# Substitutions in a Minibinder Against an ArsR Family Regulator

An arginine projects from a strand of the target, an ArsR family transcriptional regulator from Micrococcales, and meets acidic side chains on the second helix of a 64-residue minibinder. The binder's first helix lies across the neighboring helices and strands.

Target sequence: MTDDVPAGLVMSDVKAELFKAMGHPARIQLLEMLADGPVAVSTLRQNTGLEPSNLSQHLGVLRRQRLIVPARRDGRLFYELACPGVSALLGDARSLLGTLLRTASLPLPLSAADREDAIR

Starting binder sequence: SRREELALDFEVLLNLARDGGPSSRPETLRALEEVLADLADVAGPEDEELIRRFRARYDAHRAA

In silico complex, binder last:
Amino acid sequence: MTDDVPAGLVMSDVKAELFKAMGHPARIQLLEMLADGPVAVSTLRQNTGLEPSNLSQHLGVLRRQRLIVPARRDGRLFYELACPGVSALLGDARSLLGTLLRTASLPLPLSAADREDAIR
Amino acid sequence: SRREELALDFEVLLNLARDGGPSSRPETLRALEEVLADLADVAGPEDEELIRRFRARYDAHRAA
């Protein structure tokens, strides 16, 4: 099903790079801070506590995948989410985690492969 | 401080410009020049070396 284009893009590879860009606690925190609108870079640093070089690198990772866009206003540098879909994806991830954690806490249902013949 | 904020903005913008490859984005280069100008406006004598280093780093990126 996947088209293999030697010099082109394969969607599974593109999706993988997107998730790799999001796959760091600091980058999730940054994206969550941006969920409600533009935030100044100085505010991002203050609230994350990251050293300037680390913050710059994390913003670069997110920017290369086009998850955020910079803007300069009134002599200050801001970032904002590239589109509402970024926030929606984070919300879906939160919902999924909620489901997975609830399922992991429940007793396993009986099935042909998992049937328990002993008590407990 | 305003100086510390501008220095942080410079670092972030320069990193963004380097990620643009051979064809630097014009708006990013303009933003870098604006940050350098703003730094010069708020600078005291203790900031001269910082501004000199930032200018040199910007010029080196432009030359590449």
């Amino acid at each position: 099903m996947t088209d293999d284009v030697p010099a082109g893009l394969v969607m599974s590879d593109v999706k993988a790079e997107l998730f790799k860009a999001m796959g760091h606690p600091a980058r999730i925190q940054l994206l969550e801070m941006l969920a409600d609108g533009p935030v100044a870079v100085s505010t991002l640093r203050q609230n994350t506590g990251l050293e300037p070089s680390n913050l710059s690198q994390h913003l670069g990772v997110l920017r290369r995948q086009r998850l955020i866009v910079p803007a300069r206003r009134d002599g200050r540098l801001f970032y904002e989410l590239a589109c509402p879909g970024v926030s929606a994806l984070l919300g879906d991830a939160r919902s999924l985690l909620g489901t997975l954690l609830r399922t992991a806490s429940l007793p396993l249902p009986l099935s042909a492969a998992d049937r328990e013949d002993a008590i407990r | 401080s305003r100086r510390e904020e501008l220095a942080l903005d410079f670092e972030v913008l320069l990193n963004l410009a380097r990620d643009g490859g051979p064809s630097s984005r014009p708006e990013t280069l303009r933003a870098l020049e604006e940050v350098l100008a703003d730094l010069a406006d708020v600078a005291g004598p203790e900031d001269e070396e910082l501004i000199r280093r930032f200018r040199a780093r910007y010029d080196a990126h432009r030359a590449a």

All structures and outcomes here are computed predictions, plausible but untested by experiment. Substitutions always refer to the binder.

## 1. p.Leu13Tyr and p.Glu34Asp

For the mutant with p.Leu13Tyr and p.Glu34Asp, predicted affinity falls sharply relative to the starting design. Originally, Leu13 in helix 1 rests against target Leu77, and Glu34 in helix 2 forms a salt bridge with the strand arginine, target Arg72. The mutant has no reliable pose. Tyrosine may be too bulky or aspartate too short, but their effects cannot be separated.

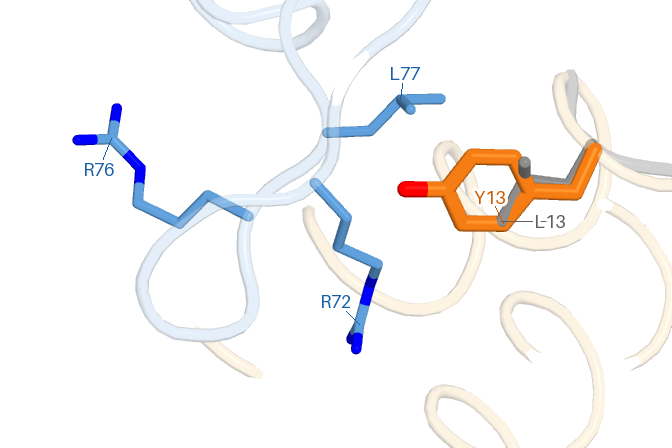
p.Leu13Tyr is laid onto the earlier pose, with the old side chain gray, the new one orange, and target Arg72, Arg76 and Leu77 blue. Only one of the repeated predictions is pictured each time, with dashes for its possible hydrogen bonds; a bond that most other predictions lack is treated as absent in the text.

## 2. p.Asp9Ala and p.Asp19Asn

Checked in silico, p.Asp9Ala with p.Asp19Asn looks like a major downgrade. In helix 1, Asp9 hydrogen-bonds to the backbone of target Leu77, while Asp19 pairs with target Arg64. Alanine's side chain cannot hydrogen-bond and asparagine has no charge, so either loss could contribute. The mutant's placement is uncertain.

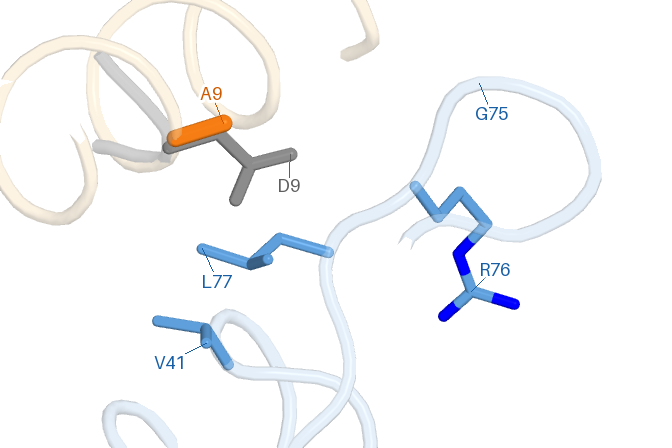
p.Asp9Ala is laid onto the earlier pose beside target Val41, Gly75, Arg76 and Leu77.

## 3. p.Glu34Phe

Should p.Glu34Phe be made, recognition of the target is expected to deteriorate greatly. An aromatic ring replaces the carboxylate that pairs with target Arg72, and no dependable complex emerges. Because this substitution stands alone, it suggests that the salt bridge helps anchor helix 2.

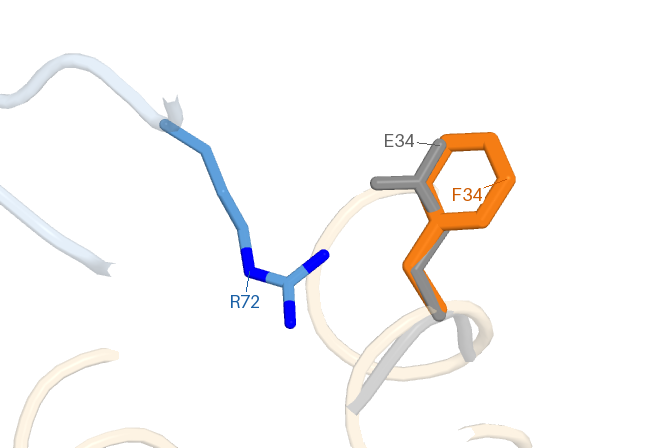
p.Glu34Phe is superimposed on the earlier pose near target Arg72.

## 4. p.Asn15Ser and p.Glu34Gln

The binder with p.Asn15Ser and p.Glu34Gln is a much weaker predicted hit than the starting design. Asn15 in helix 1 hydrogen-bonds to the backbone and side chain of target Ser56, which a shorter serine may not reach. Glutamine keeps the length of binder Glu34 but removes its charge. Without a trustworthy pose, both explanations remain open.

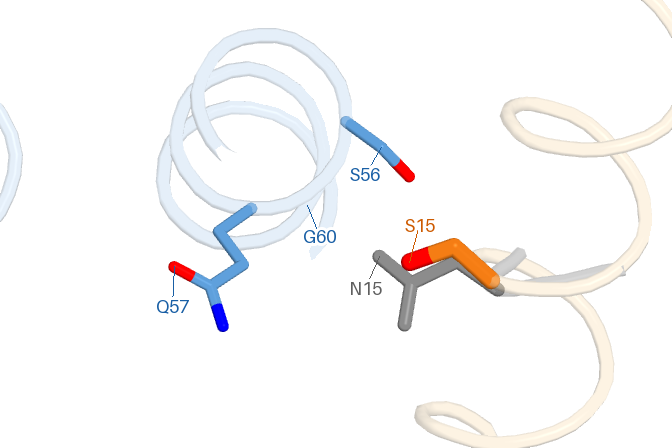
p.Asn15Ser is laid onto the earlier pose with target Ser56, Gln57 and Gly60.

## 5. p.Leu16Arg

For the p.Leu16Arg mutant, modelled affinity falls. Leu16 in helix 1 lies against target Arg63 and Pro70, whereas the mutant cannot be placed with certainty. Leucine can nestle along an arginine's hydrocarbon stem, but a second arginine probably brings charge repulsion.

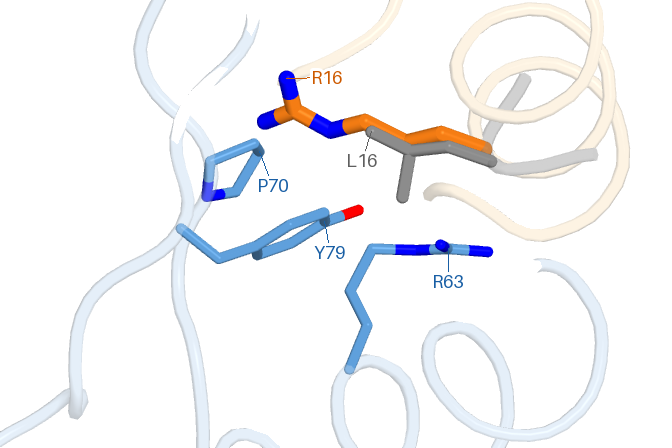
p.Leu16Arg appears with target Arg63, Pro70 and Tyr79.

## 6. p.Glu34Met

By computation, p.Glu34Met looks like a severe downgrade. Methionine is long and flexible like glutamate, yet cannot form the salt bridge to target Arg72, and the binding geometry becomes uncertain. Reach alone appears insufficient.

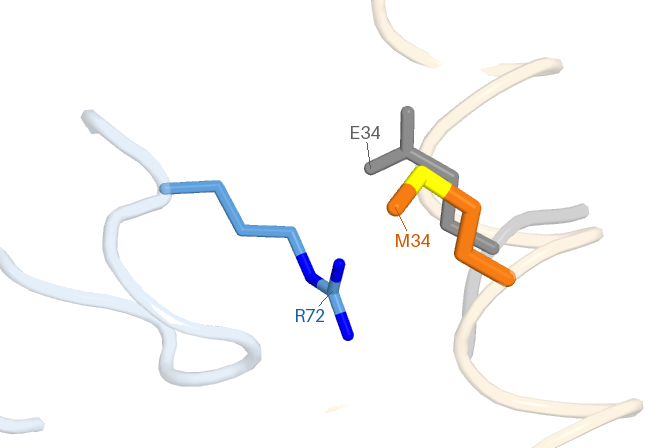
p.Glu34Met is shown beside target Arg72.

## 7. p.Gly21Asp

With p.Gly21Asp, recognition of the target is predicted to improve greatly. Gly21, in the loop after helix 1, has no lasting target contact, whereas aspartate forms a salt bridge with target Arg66. An unfavorable approach between binder Arg25 and target Arg63 also disappears. Better charge matching probably explains the gain, and this mutant becomes the best design so far.

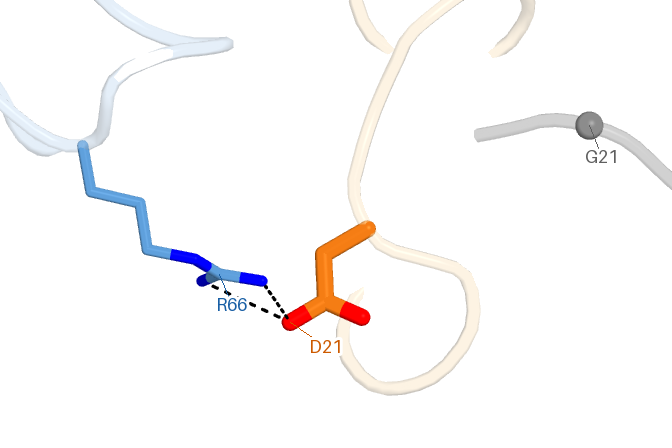
p.Gly21Asp is shown with target Arg66, the old binder laid onto the new pose.

## 8. p.Glu5Leu

The binder with p.Glu5Leu is a far weaker computed hit than the best design so far. Glu5 in helix 1 hydrogen-bonds to target Ser42 and forms a salt bridge with target Arg76, lying against both. Leucine could offer only nonpolar contact, which may be why no convincing pose results.

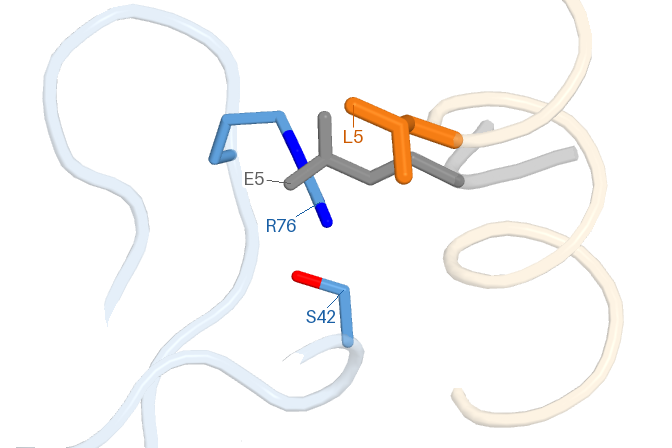
p.Glu5Leu appears with target Ser42 and Arg76.

## 9. p.Glu5Asp and p.Glu34Gln

For the mutant combining p.Glu5Asp and p.Glu34Gln, predicted affinity drops steeply. Binder Asp5 only grazes target Ser42 and loses glutamate's bridge to target Arg76. Binder Gln34 holds target Arg72 through a hydrogen bond in place of a salt bridge.

Elsewhere, binder Asn15 settles against target Ser56, and binder Asp19 trades its bridge to target Arg64 for a backbone hydrogen bond. Both substitutions are conservative, yet one sacrifices reach and the other charge, and either may matter.

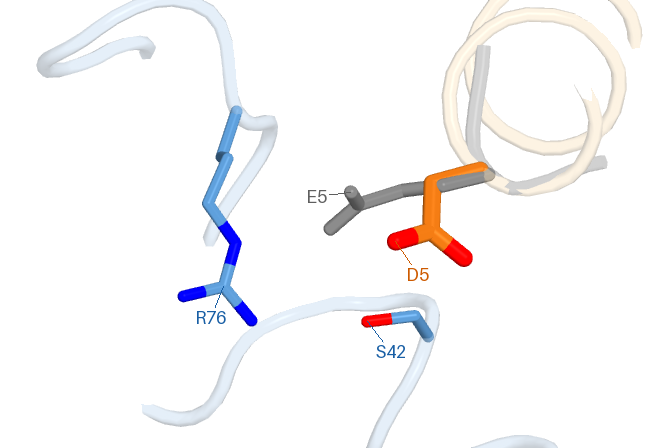
p.Glu5Asp is drawn with target Ser42 and Arg76.

## 10. p.Asp19Asn

Checked in silico, p.Asp19Asn looks like a wash. The salt bridge to target Arg64 gives way to a backbone hydrogen bond, and binder Leu8 gains contact with target Ser42. This charge seems dispensable, which points to p.Asp9Ala as the likelier problem in mutant 2, although that mutant lacks Asp21. The substitution is not retained here.

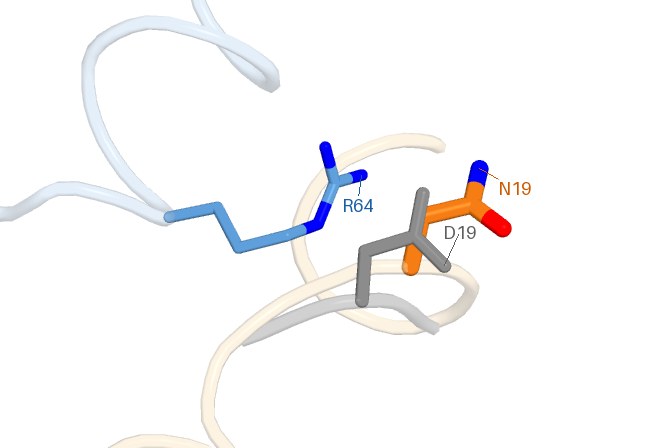
p.Asp19Asn is shown beside target Arg64.

## 11. p.Leu8Phe

Should p.Leu8Phe be made, modelled recognition deteriorates markedly. At this helix 1 position, phenylalanine touches target Val41, Arg45, Pro52 and Leu55, just as leucine does. However, binder Val12 loses contact with target Leu59 and binder Asp19 loses its bridge to target Arg64, while binder Ser24 gains a hydrogen bond to target Arg63. The larger ring may shift how the whole helix sits.

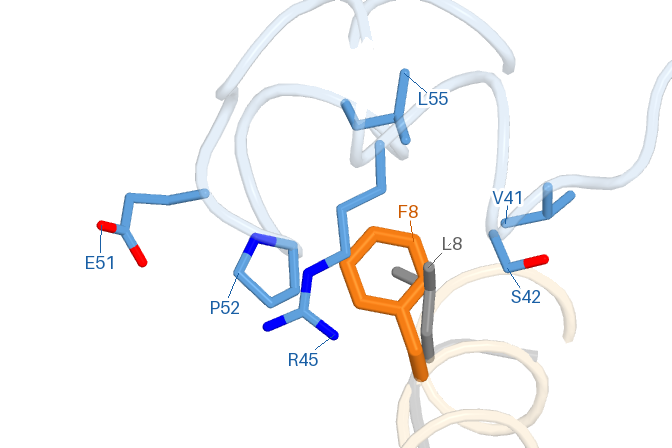
p.Leu8Phe appears among target Val41, Ser42, Arg45, Glu51, Pro52 and Leu55.

## 12. p.Glu34Trp

The binder with p.Glu34Trp is predicted to be a much weaker hit than the best design so far. Tryptophan can stack against arginine in principle, but here it removes the salt bridge to target Arg72 and yields no settled pose. As with phenylalanine and methionine, nonpolar surface apparently cannot replace the charge.

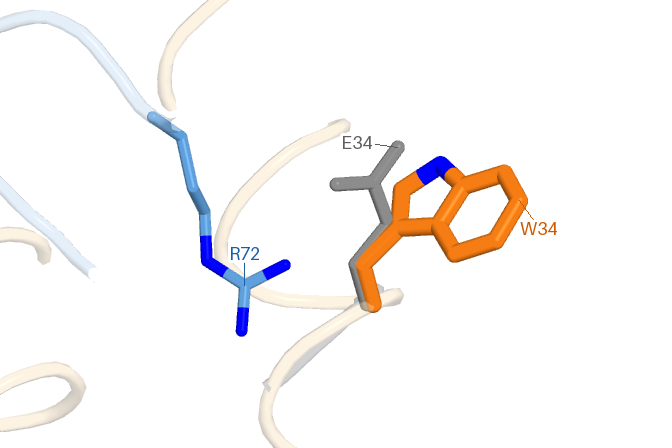
p.Glu34Trp is laid onto the earlier pose near target Arg72.

## 13. p.Asp19Asn and p.Ser24Asp

For the mutant with p.Asp19Asn and p.Ser24Asp, computed affinity rises. Ser24, early in helix 2, has no persistent partner, whereas aspartate forms a salt bridge with target Arg63. Binder Asn19 again replaces the bridge to target Arg64 with a backbone hydrogen bond, and binder Asn15 rests against target Ser56.

Since p.Asp19Asn alone changes little, the gain probably comes from Asp24. Both substitutions join Asp21 in the best design so far.

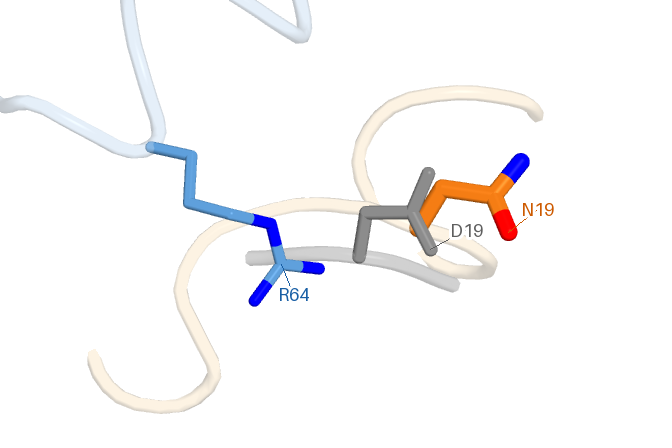
p.Asp19Asn is drawn with target Arg64.

## 14. p.Asp24Leu and p.Asp38Gln

As modelled, p.Asp24Leu with p.Asp38Gln looks like a large downgrade. These helix 2 aspartates pair with target Arg63 and Arg72, respectively. Neutralizing both leaves the binder without a reliable placement, plausibly because the helix loses attraction at widely separated points. Each substitution's share is unknown.

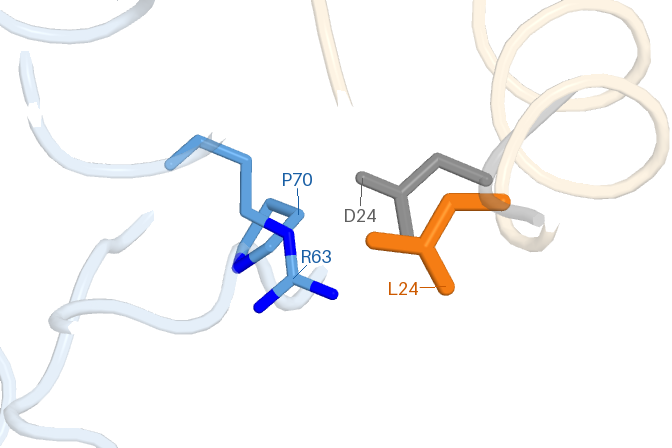
p.Asp24Leu appears with target Arg63 and Pro70.

## 15. p.Asp9Ser and p.Asp38Glu

Should p.Asp9Ser and p.Asp38Glu be made, recognition is expected to deteriorate sharply. Binder Glu38 preserves the bridge to target Arg72, but Ser9 merely brushes target Leu77 and loses the hydrogen bond to its backbone. Binder Arg2 loses both its hydrogen bond to the target Gly75 backbone and its unfavorable proximity to target Arg72. Binder Glu5 also sits less snugly on target Ser42. The pattern suggests that Ser9 loosens helix 1, though neither substitution is tested alone.

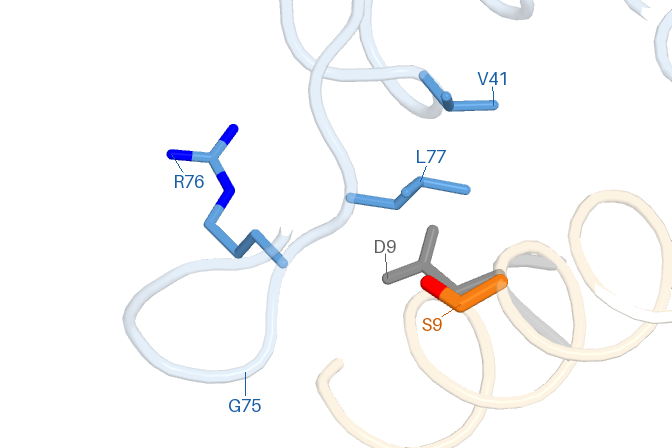
p.Asp9Ser is shown with target Val41, Gly75, Arg76 and Leu77.

## 16. p.His61Ala

The binder with p.His61Ala is a stronger predicted hit than the best design so far. Neither histidine nor alanine at this helix 3 position steadily touches the target, so contacts do not explain the result. Alanine favors helices and might stabilize the fold. The substitution is kept.

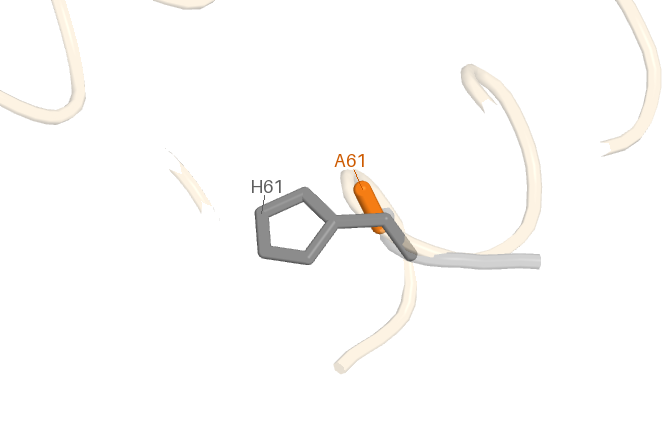
p.His61Ala is shown with no target residue near enough to draw.

## What the target favors

The best design overall carries p.Asp19Asn, p.Gly21Asp, p.Ser24Asp and p.His61Ala, and is predicted to bind far better than the starting design.

Final binder sequence: SRREELALDFEVLLNLARNGDPSDRPETLRALEEVLADLADVAGPEDEELIRRFRARYDAARAA

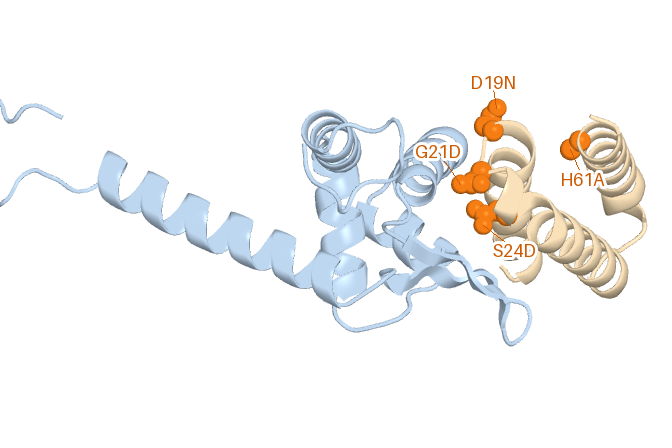
The final complex shows the target in pale blue and the binder in pale orange, with side chains that differ from the start as orange spheres.

The predictions favor acidic side chains facing the target's arginines. In the final complex, binder Asp21 pairs with target Arg66, Asp24 with target Arg63 and Arg66, and Glu34 and Asp38 with target Arg72. Every mutant that replaces Glu34 fares much worse. Binder position 19, facing target Arg64, accepts either aspartate or asparagine.

Along helix 1, the favored residues are Glu5, reaching target Ser42 and Arg76, and probably Asp9 and Asn15, hydrogen-bonding to target Leu77 and Ser56, respectively. The binder's aliphatic Leu8, Val12, Leu13 and Leu16 supply the nonpolar contact, although Val12 is never varied and Leu13 changes only in combination. Away from the interface, alanine is preferred to histidine at binder position 61.

The predictions argue against neutralizing or shortening the binder's glutamates at positions 5 and 34, placing a bulky ring at position 8, or setting a positive charge at position 16 beside target Arg63.